Interviewer: What is the target, and where is the site?

Designer: It is ribosome maturation factor RimM from Desulfobacterales, possibly just one domain. The site is mostly strands and loops, with acidic side chains among hydrophobic patches.

Interviewer: The target sequence is: MLQGDYLLIGKIVGVHGLKGVLKIVSFAESLSFFIPDSELILKHAGHEQQTCIVKWSKPHKQQNVLLCLYGIDNCTQAESLIDYELFVEASCLPELEQGTYYWKDLIGLWVFTEDETFLGELVSIMPTGSNDVYVIKDRDKEILIPALESVVLNINLEDQIMQVRLPEGLL

The starting antibody Fv, numbered sequentially along each chain, is: VH: EVHLLESGGNLVQPGGSLRLSCAASGFTFMARSMSWVRQAPGKGLEWVSGVNPKGRSTDYADAVKGRFTITRDNSKNTLYLQMNSLRAEDTAIYYCAKLSLVKKKYIFLSWGQGTLVTVSS VL: DIQMTQSPSSLSASVGDRVTITCQASQDISNGLAWYQQKPGKAPELRIYDASKLLTGVPSRFSGSGSGTDFTFTISSLQPEDIATYYCQQALKYPLTFGPGTKVDIK

Backbone model:
């Protein structure tokens, strides 16, 4: 839900453990907003908004996410954030421009899921009548990834990394 | 919890060699660029070298280019810096640092404790 | 390469004083500026990125401003635990470069 230039993506509802891990109810369909090094904005009525950077996240029960942030290292800090809402800037939602990448620049990228599971290296691209298919290999495993906006979430040519969202059951 | 631990700092003579190591844990090491940043005694911070996740793309500060080699072993979650032809001006604490791209800007979110390299006769 | 300068090189102030440190880049870096705090004997720690964004967990007495080539870091009410050296860093492109640092002490 947009609130001006921000999109609401979750709410901190509790603390997990003693090391500053937050329990989040996610309003997003996937973990794509919670991948490491993502910037999030914390808001709570009567307080100035804060920016934060994700250290790690992982699923916790169906609708919950465990979230660890840089700068939040203990239970006291984490408890002070209960009831804060999590936002992303709306201007940062589009990360990939269609047609801005040469195939030569994509060959060799390491491909990860949005939760940082390594899938392999992009070794070839198969053109089709509708969408290109990226061929990802890890030793003797092969995964075919459609080059769809809903699937390819991020390309970082400097780091030689691609992040993808796998449909459930695609492995 | 992100943790970086440097080792291998020592006293060496000019012209000598030394290899630094950095053990990493608490994050997906193979998915992150890494850097070495040094600090000479009483001086400021100086970026020394960086390497991308695959280990193929490397960059070096001019002062160390040709003498230092950054490498990584993703199977061991370890970053290395091979330092050859050492000079007195290489005397510094060497920090291992996780480089993060946040909003298309390069920032150092996690640092090790540092390891001291002393180059003197 | 983008050179960074800082001013002053050192300062002493009383607890509660407002402290201001400036940083200048040799070319336009937009908002690509980070500030690090290094306490004696410790590694640096990020406090501010994108010139003005305060990292979560950093006290609200810290702030940053500026864009382009001229940047300011402010501690609104200096505390004893703020004794440190502060560094700016241009975050736009390789080689990443730091300012020479500003040492902050209590009188």
């Amino acid at each position: 839900m947009l609130q001006g230039d921000y999109l609401l993506i979750g709410k901190i509802v509790g603390v997990h453990g003693l090391k500053g891990v937050l329990k989040i109810v996610s309003f997003a369909e996937s973990l794509s907003f919670f991948i490491p090094d993502s910037e999030l904005i914390l808001k709570h009525a009567g307080h100035e908004q804060q920016t934060c950077i994700v250290k790690w996240s992982k699923p916790h029960k169906q609708q919950n996410v465990l979230l660890c942030l840089y700068g939040i290292d203990n239970c006291t800090q984490a408890e002070s954030l209960i009831d804060y809402e999590l936002f992303v800037e709306a201007s940062c939602l589009p990360e990939l421009e269609q047609g801005t990448y040469y195939w030569k620049d994509l060959i060799g990228l390491w491909v990860f899921t949005e939760d940082e599971t390594f899938l392999g290296e992009l070794v070839s691209i198969m053109p089709t009548g509708s969408n290109d298919v990226y061929v990802i290999k890890d030793r003797d495993k092969e995964i075919l990834i459609p080059a769809l906006e809903s699937v390819v979430l991020n390309i970082n040519l400097e780091d030689q990394i691609m992040q993808v969202r796998l449909p459930e059951g695609l492995l | 919890e992100v943790h970086l631990l440097e080792s291998g700092g020592n006293l060496v003579q000019p012209g000598g060699s030394l290899r630094l190591s950095c053990a990493a844990s608490g994050f997906t090491f193979m998915a992150r660029s890494m850097s070495w940043v040094r600090q000479a005694p009483g001086k400021g911070l100086e970026w020394v070298s960086g390497v991308n996740p695959k280990g193929r793309s490397t960059d070096y500060a001019d002062a160390v280019k040709g003498r230092f080699t950054i490498t990584r072993d993703n199977s061991k979650n370890t970053l290395y810096l091979q330092m050859n032809s050492l000079r007195a001006e290489d005397t510094a604490i060497y920090y291992c640092a996780k480089l993060s791209l946040v909003k298309k800007k390069y920032i150092f979110l996690s640092w090790g404790q540092g390891t001291l390299v002393t180059v003197s006769s | 390469d983008i050179q960074m300068t800082q001013s002053p090189s050192s300062l002493s102030a009383s607890v509660g004083d407002r402290v201001t440190i400036t940083c200048q880049a040799s070319q336009d870096i937009s908002n690509g500026l980070a500030w690090y705090q290094q306490k004696p004997g410790k590694a640096p720690e990020l406090r501010i990125y994108d010139a003005s964004k305060l990292l979560t967990g950093v006290p609200s007495r810290f702030s940053g401003s500026g864009s382009g080539t001229d940047f300011t870091f402010t501690i609104s009410s200096l505390q004893p635990e703020d004794i440190a050296t502060y560094y700016c860093q241009q975050a736009l492109k390789y080689p990443l470069t730091f300012g020479p640092g500003t040492k902050v002490d209590i009188k």

How firm is the evidence?

Designer: The structures and binding effects are all computed, and experiments would have to confirm them.

Interviewer: Is heavy-chain P53S+L109V harmful or helpful?

Designer: Very harmful, the prediction says. Heavy-chain Pro53 rests against target Asp159 and Ile161, and heavy-chain Leu109 against target Ile53 and Tyr70. The mutant has no reliable pose, so neither edit can be singled out.

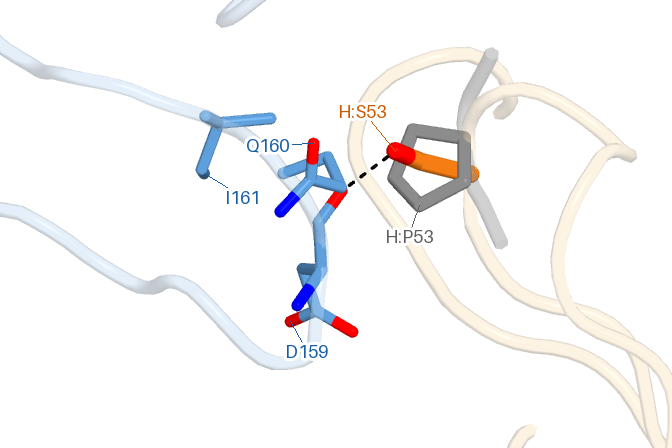
Heavy-chain P53S near target Asp159, Gln160 and Ile161, with the old side chain gray, the new one orange and target residues blue. Dashes in these pictures mark polar contacts in a single prediction; the text goes by what most predictions agree on, which may be fewer bonds.

Interviewer: Is heavy-chain S57K likely to be harmful to binding?

Designer: No, it is predicted to help, and becomes the running best. Serine only grazes target Gln160. Lysine lies against it and hydrogen-bonds to the backbone of target Leu157, so the extra reach probably pays.

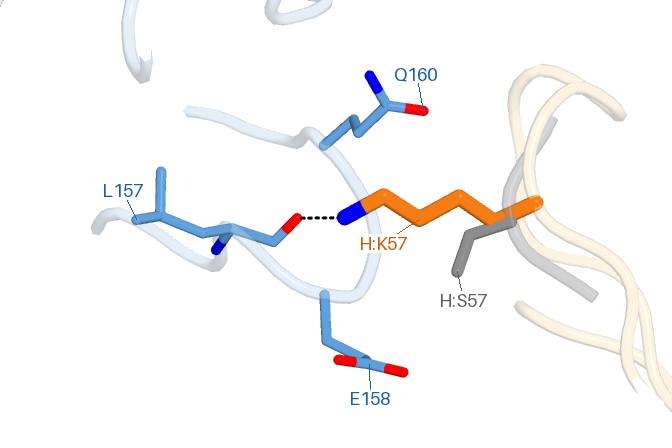
Heavy-chain S57K near target Leu157, Glu158 and Gln160.

Interviewer: Could heavy-chain A31W+P53M+I107L weaken the interaction?

Designer: Yes, predicted binding drops sharply. Heavy-chain Ala31 sits against target Phe112, while heavy-chain Ile107 hardly reaches target Ile53. No dependable pose emerges. Tryptophan may crowd the alanine's spot, but the CDR-H2 proline is also gone again.

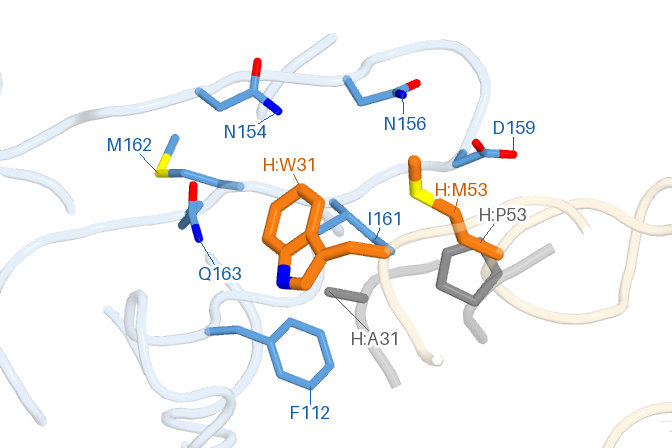
Heavy-chain A31W+P53M near target Phe112, Asp159 and Ile161.

Interviewer: Is light-chain T56L+Y94H harmful or helpful?

Designer: Neither, in the prediction, so the running best stays. Threonine's hydrogen bonds to the backbone of target Thr51 give way to broader leucine packing, including target Leu42, Gln50 and Leu69, perhaps an even trade. Light-chain position 94 only brushes target Glu158 either way.

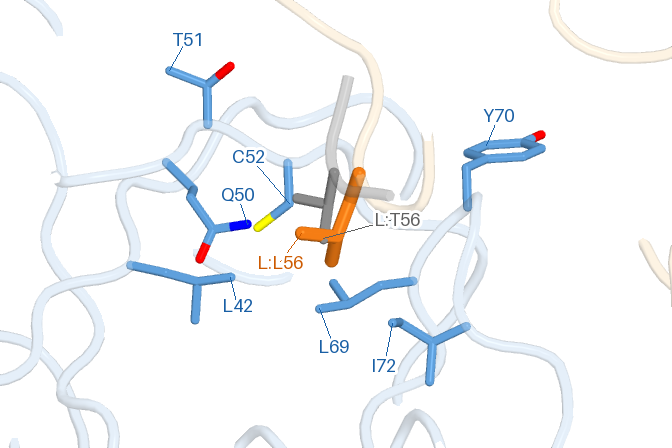
Light-chain T56L near target Leu42, Gln50, Thr51 and Leu69.

Interviewer: Is heavy-chain R32G+S110I with light-chain Y49F likely to be harmful?

Designer: Yes, weaker binding is expected. Glycine gives up the arginine's salt bridges to target Asp37 and Glu116, and phenylalanine lacks the hydroxyl that bonds to target Glu39. The isoleucine's new packing against target Tyr70 apparently cannot compensate.

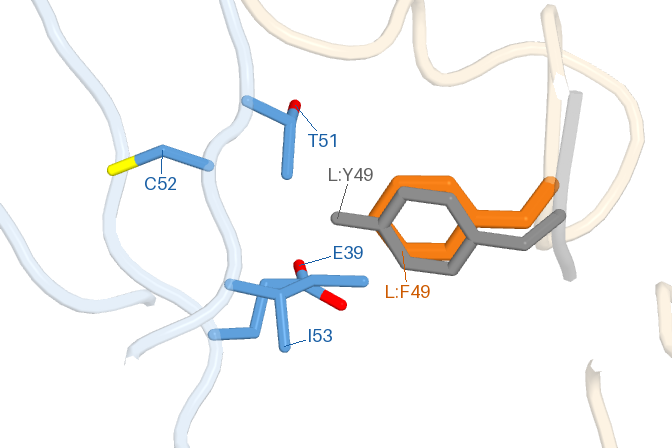
Light-chain Y49F near target Glu39, Thr51 and Ile53.

Interviewer: Could heavy-chain S110V with light-chain Y49T+L54M weaken the interaction?

Designer: Unlikely; predicted binding stays similar, and the running best stands. None of the new residues holds a lasting contact, and light-chain Tyr49's grip on target Glu39, Thr51 and Ile53 disappears along with some neighboring packing. The contacts don't explain this tolerance, but it points to heavy-chain Arg32 as the costlier loss in the previous mutant.

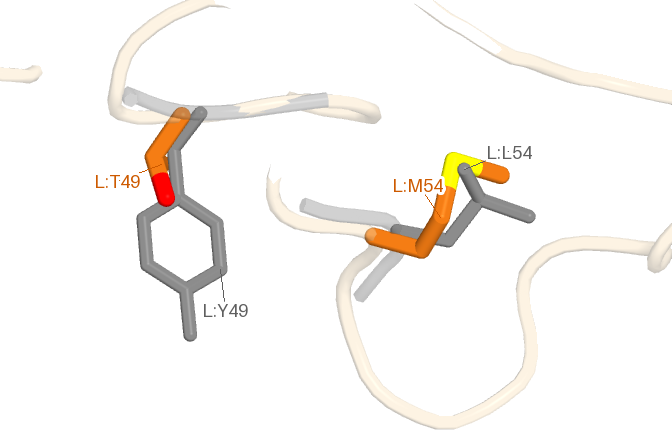
Light-chain Y49T+L54M, with the old binder laid onto the new pose and no target residue near enough to draw.

Interviewer: Is heavy-chain V102W+Y106T+L109P harmful or helpful?

Designer: Harmful, by the prediction. The valine and leucine both lie against target Ile53, and none of the replacements keeps a stable contact. Heavy-chain Ser100 also loses its hydrogen bond to target Asp37, and heavy-chain Lys103 its salt bridge to target Glu89, suggesting that CDR-H3 shifts.

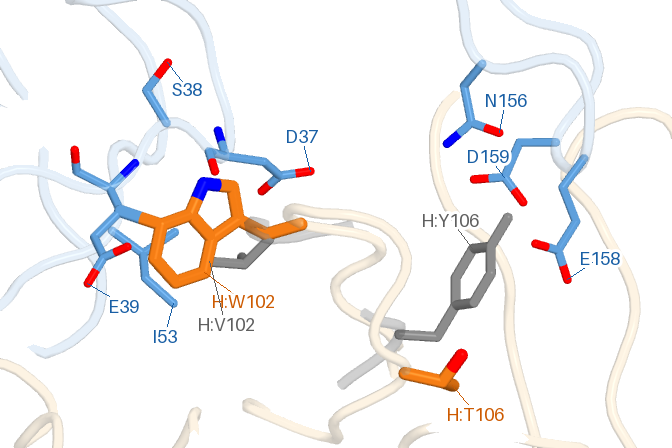
Heavy-chain V102W+Y106T near target Asp37, Glu39, Ile53 and Glu158.

Interviewer: Is heavy-chain K54P+L109D likely to be harmful?

Designer: No, it is predicted to be beneficial and becomes the running best. Proline keeps the lysine's packing on target Trp110 and Gln160, while heavy-chain Arg56 takes over its salt bridge to target Glu121 and hydrogen bond to the backbone of target Gly108. Proline may stiffen the loop usefully. The aspartate gives up the leucine's packing, and contacts with target Asp37 and Thr51 fade elsewhere, so the source of the gain is uncertain.

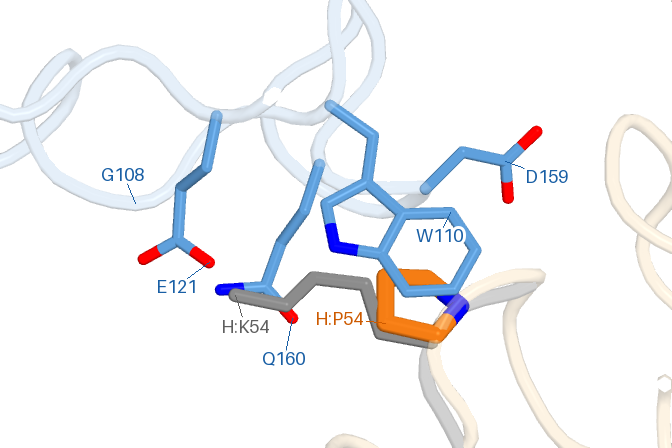
Heavy-chain K54P near target Gly108, Trp110, Glu121 and Gln160.

Interviewer: Could heavy-chain T28H+N52L+R56L weaken the interaction?

Designer: Yes, severely, in the prediction. Heavy-chain Thr28 hydrogen-bonds to target Glu116, and heavy-chain Asn52 to target Gln160 and the Glu158 backbone. Leucine side chains can replace neither the asparagine's bonds nor the arginine's salt bridge, though without a trustworthy pose that explanation is an inference.

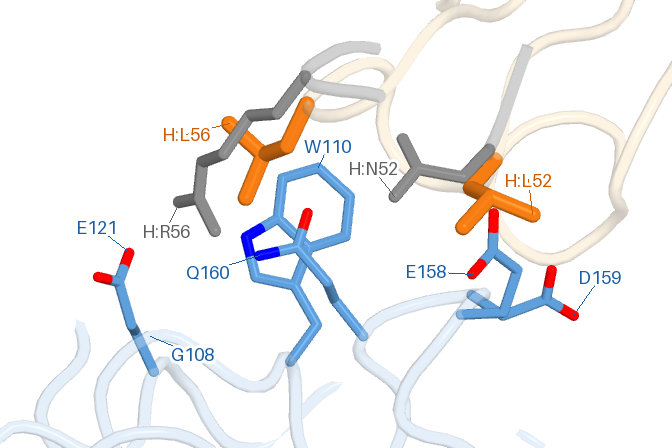
Heavy-chain N52L+R56L, laid onto the earlier design's pose, near target Gly108, Glu121, Glu158 and Gln160.

Interviewer: Is heavy-chain K57N harmful or helpful?

Designer: Harmful, as modelled. Asparagine bonds to the backbone of target Glu158 instead of Leu157 and leaves target Gln160, while heavy-chain Arg56 loses its salt bridge to target Glu121. Lysine outdoes both serine and asparagine here, plausibly through its length and its charge beside an acidic loop.

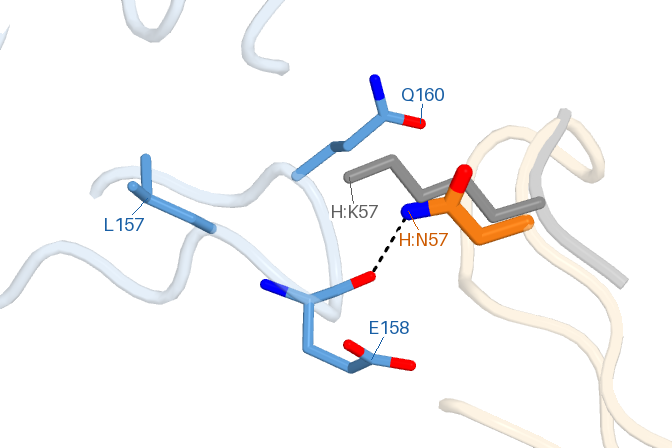
Heavy-chain K57N near target Leu157, Glu158 and Gln160.

Interviewer: Is heavy-chain S100I+L101Y with light-chain L54Y likely to be harmful?

Designer: No, stronger binding is expected, and this is the new running best. Where serine has no lasting contact, isoleucine nestles against target Asp37, Ile53 and Tyr70, perhaps filling in for the leucine removed from heavy-chain position 109. Heavy-chain Tyr101 keeps the packing on target Asn156 and adds a hydrogen bond from its own backbone to target Asp37. The light-chain tyrosine only skims target Thr51. Credit stays with the group.

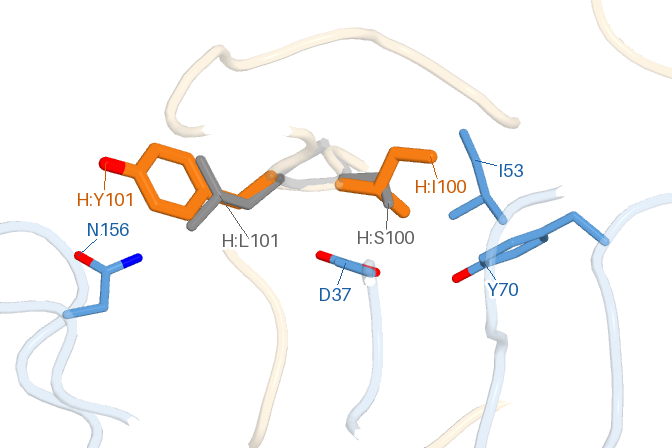
Heavy-chain S100I+L101Y near target Asp37, Ile53, Tyr70 and Asn156, with the old binder laid onto the new pose.

Interviewer: Could heavy-chain N52R+Y101W weaken the interaction?

Designer: Yes, predicted binding falls steeply, with no credible pose. Arginine's charge might seem suited to target Glu158 and Asp159, but it may be too long for the asparagine's close-range bonding. The bulkier tryptophan could also contribute.

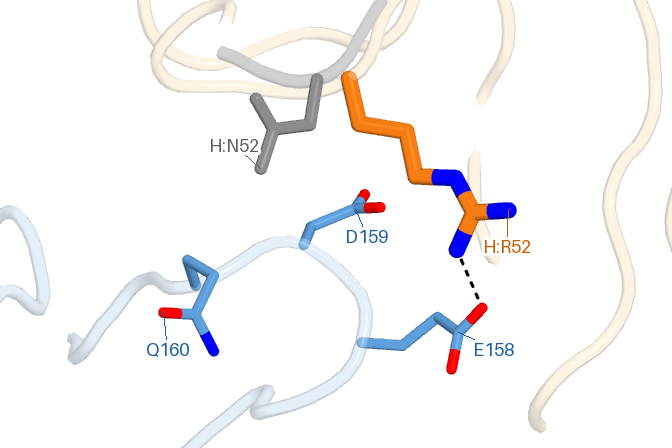
Heavy-chain N52R near target Glu158, Asp159 and Gln160.

Interviewer: Is heavy-chain S33L+Y101S with light-chain Y54E harmful or helpful?

Designer: Harmful, according to the prediction. Leucine swaps the serine's hydrogen bond to target Asp159 for packing, the new serine lets go of target Asp37 and Asn156, and the glutamate makes no stable contact. Heavy-chain Asn52, Lys57 and Tyr106 lose hydrogen bonds to the target's Leu157–Asp159 stretch, which probably outweighs the lysine's new salt bridge to target Glu158.

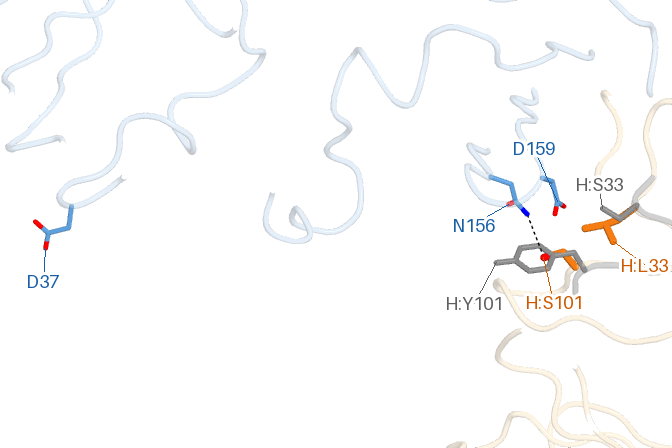
Heavy-chain S33L+Y101S near target Asp37, Asn156 and Asp159.

Interviewer: Is heavy-chain N52R+I100F+Y101N likely to be harmful?

Designer: Yes, the predicted loss is large, and the pose is unresolved. Phenylalanine may overfill the isoleucine's place by target Ile53 and Tyr70, and asparagine offers target Asn156 less surface than tyrosine. Still, every mutant replacing heavy-chain Asn52 fares this badly, making it a suspect, though it is never changed alone.

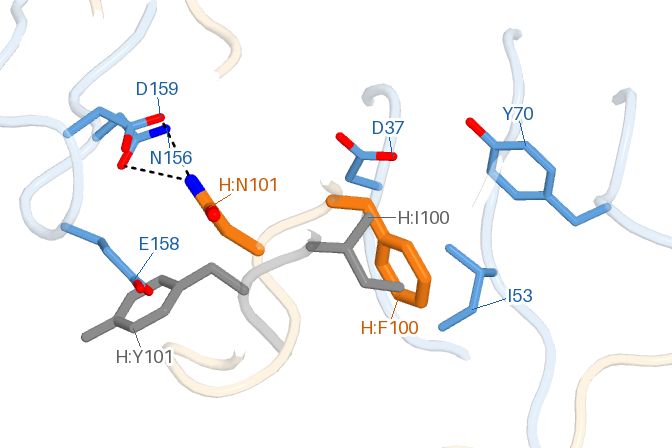
Heavy-chain I100F+Y101N near target Asp37, Ile53, Tyr70 and Asn156.

Interviewer: Could heavy-chain P53D weaken the interaction?

Designer: Yes, this edit alone is predicted to weaken it greatly, leaving no convincing pose. It would put a negative charge beside target Asp159 and hydrophobic Ile161. Since the serine and methionine mutants also fare very badly, proline's compact ring and fixed backbone probably matter beyond charge.

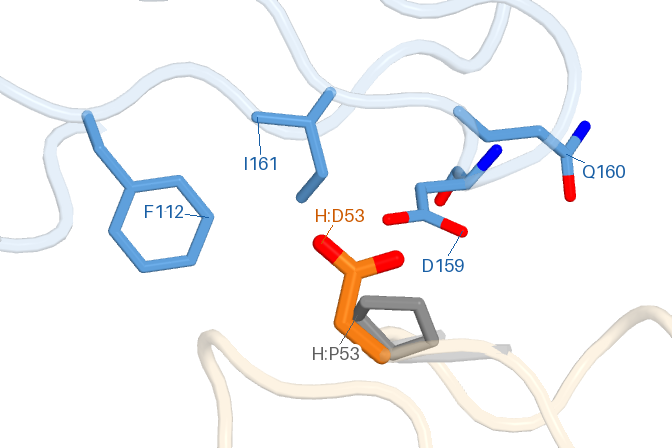
Heavy-chain P53D, laid onto the earlier design's pose, near target Phe112, Asp159, Gln160 and Ile161.

Interviewer: Which design comes out best overall?

Designer: The one carrying heavy-chain K54P+S57K+S100I+L101Y+L109D and light-chain L54Y. It is predicted to bind far better than the start, with moderate confidence in the interface.

Its sequence is: VH: EVHLLESGGNLVQPGGSLRLSCAASGFTFMARSMSWVRQAPGKGLEWVSGVNPPGRKTDYADAVKGRFTITRDNSKNTLYLQMNSLRAEDTAIYYCAKLIYVKKKYIFDSWGQGTLVTVSS VL: DIQMTQSPSSLSASVGDRVTITCQASQDISNGLAWYQQKPGKAPELRIYDASKYLTGVPSRFSGSGSGTDFTFTISSLQPEDIATYYCQQALKYPLTFGPGTKVDIK

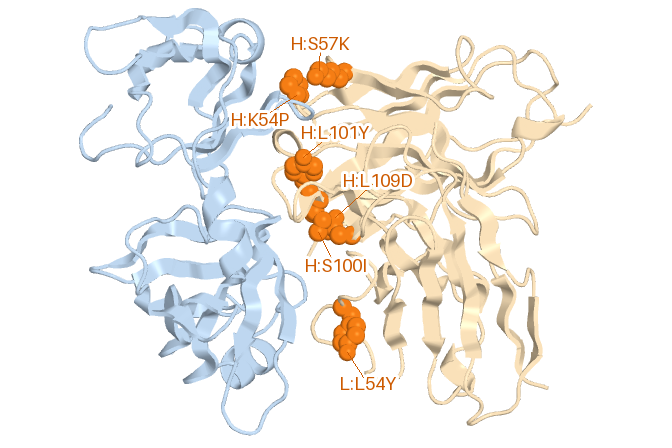
The final complex, with the target pale blue, the binder pale orange and side chains that differ from the start as orange spheres.

Interviewer: What does this target want from a binder?

Designer: The predictions favor a closely fitted heavy-chain CDR-H2 against target Leu157 to Ile161, with Pro53 for shape, Asn52 for short hydrogen bonds and Lys57 for reach. Support for the proline and lysine is clearest, because each is changed on its own.

Around that core, the favored design meets target acids with positive side chains: heavy-chain Arg32 at Asp37 and Glu116, heavy-chain Arg56 at Glu121, and heavy-chain Lys103 at Glu39 and Glu89. It covers target Trp110 and Phe112 with heavy-chain Met30, Ala31 and Pro54, and target Ile53 and Tyr70 with branched heavy-chain Ile100, helped at Ile53 by Val102. Heavy-chain Tyr101 adds a ring against target Asn156.

Light-chain positions 49 and 56 look more forgiving. The predictions argue against replacing heavy-chain Pro53 or shortening heavy-chain Lys57 and, less directly, against replacing heavy-chain Asn52, stripping those salt bridges or forcing large aromatics into snug positions.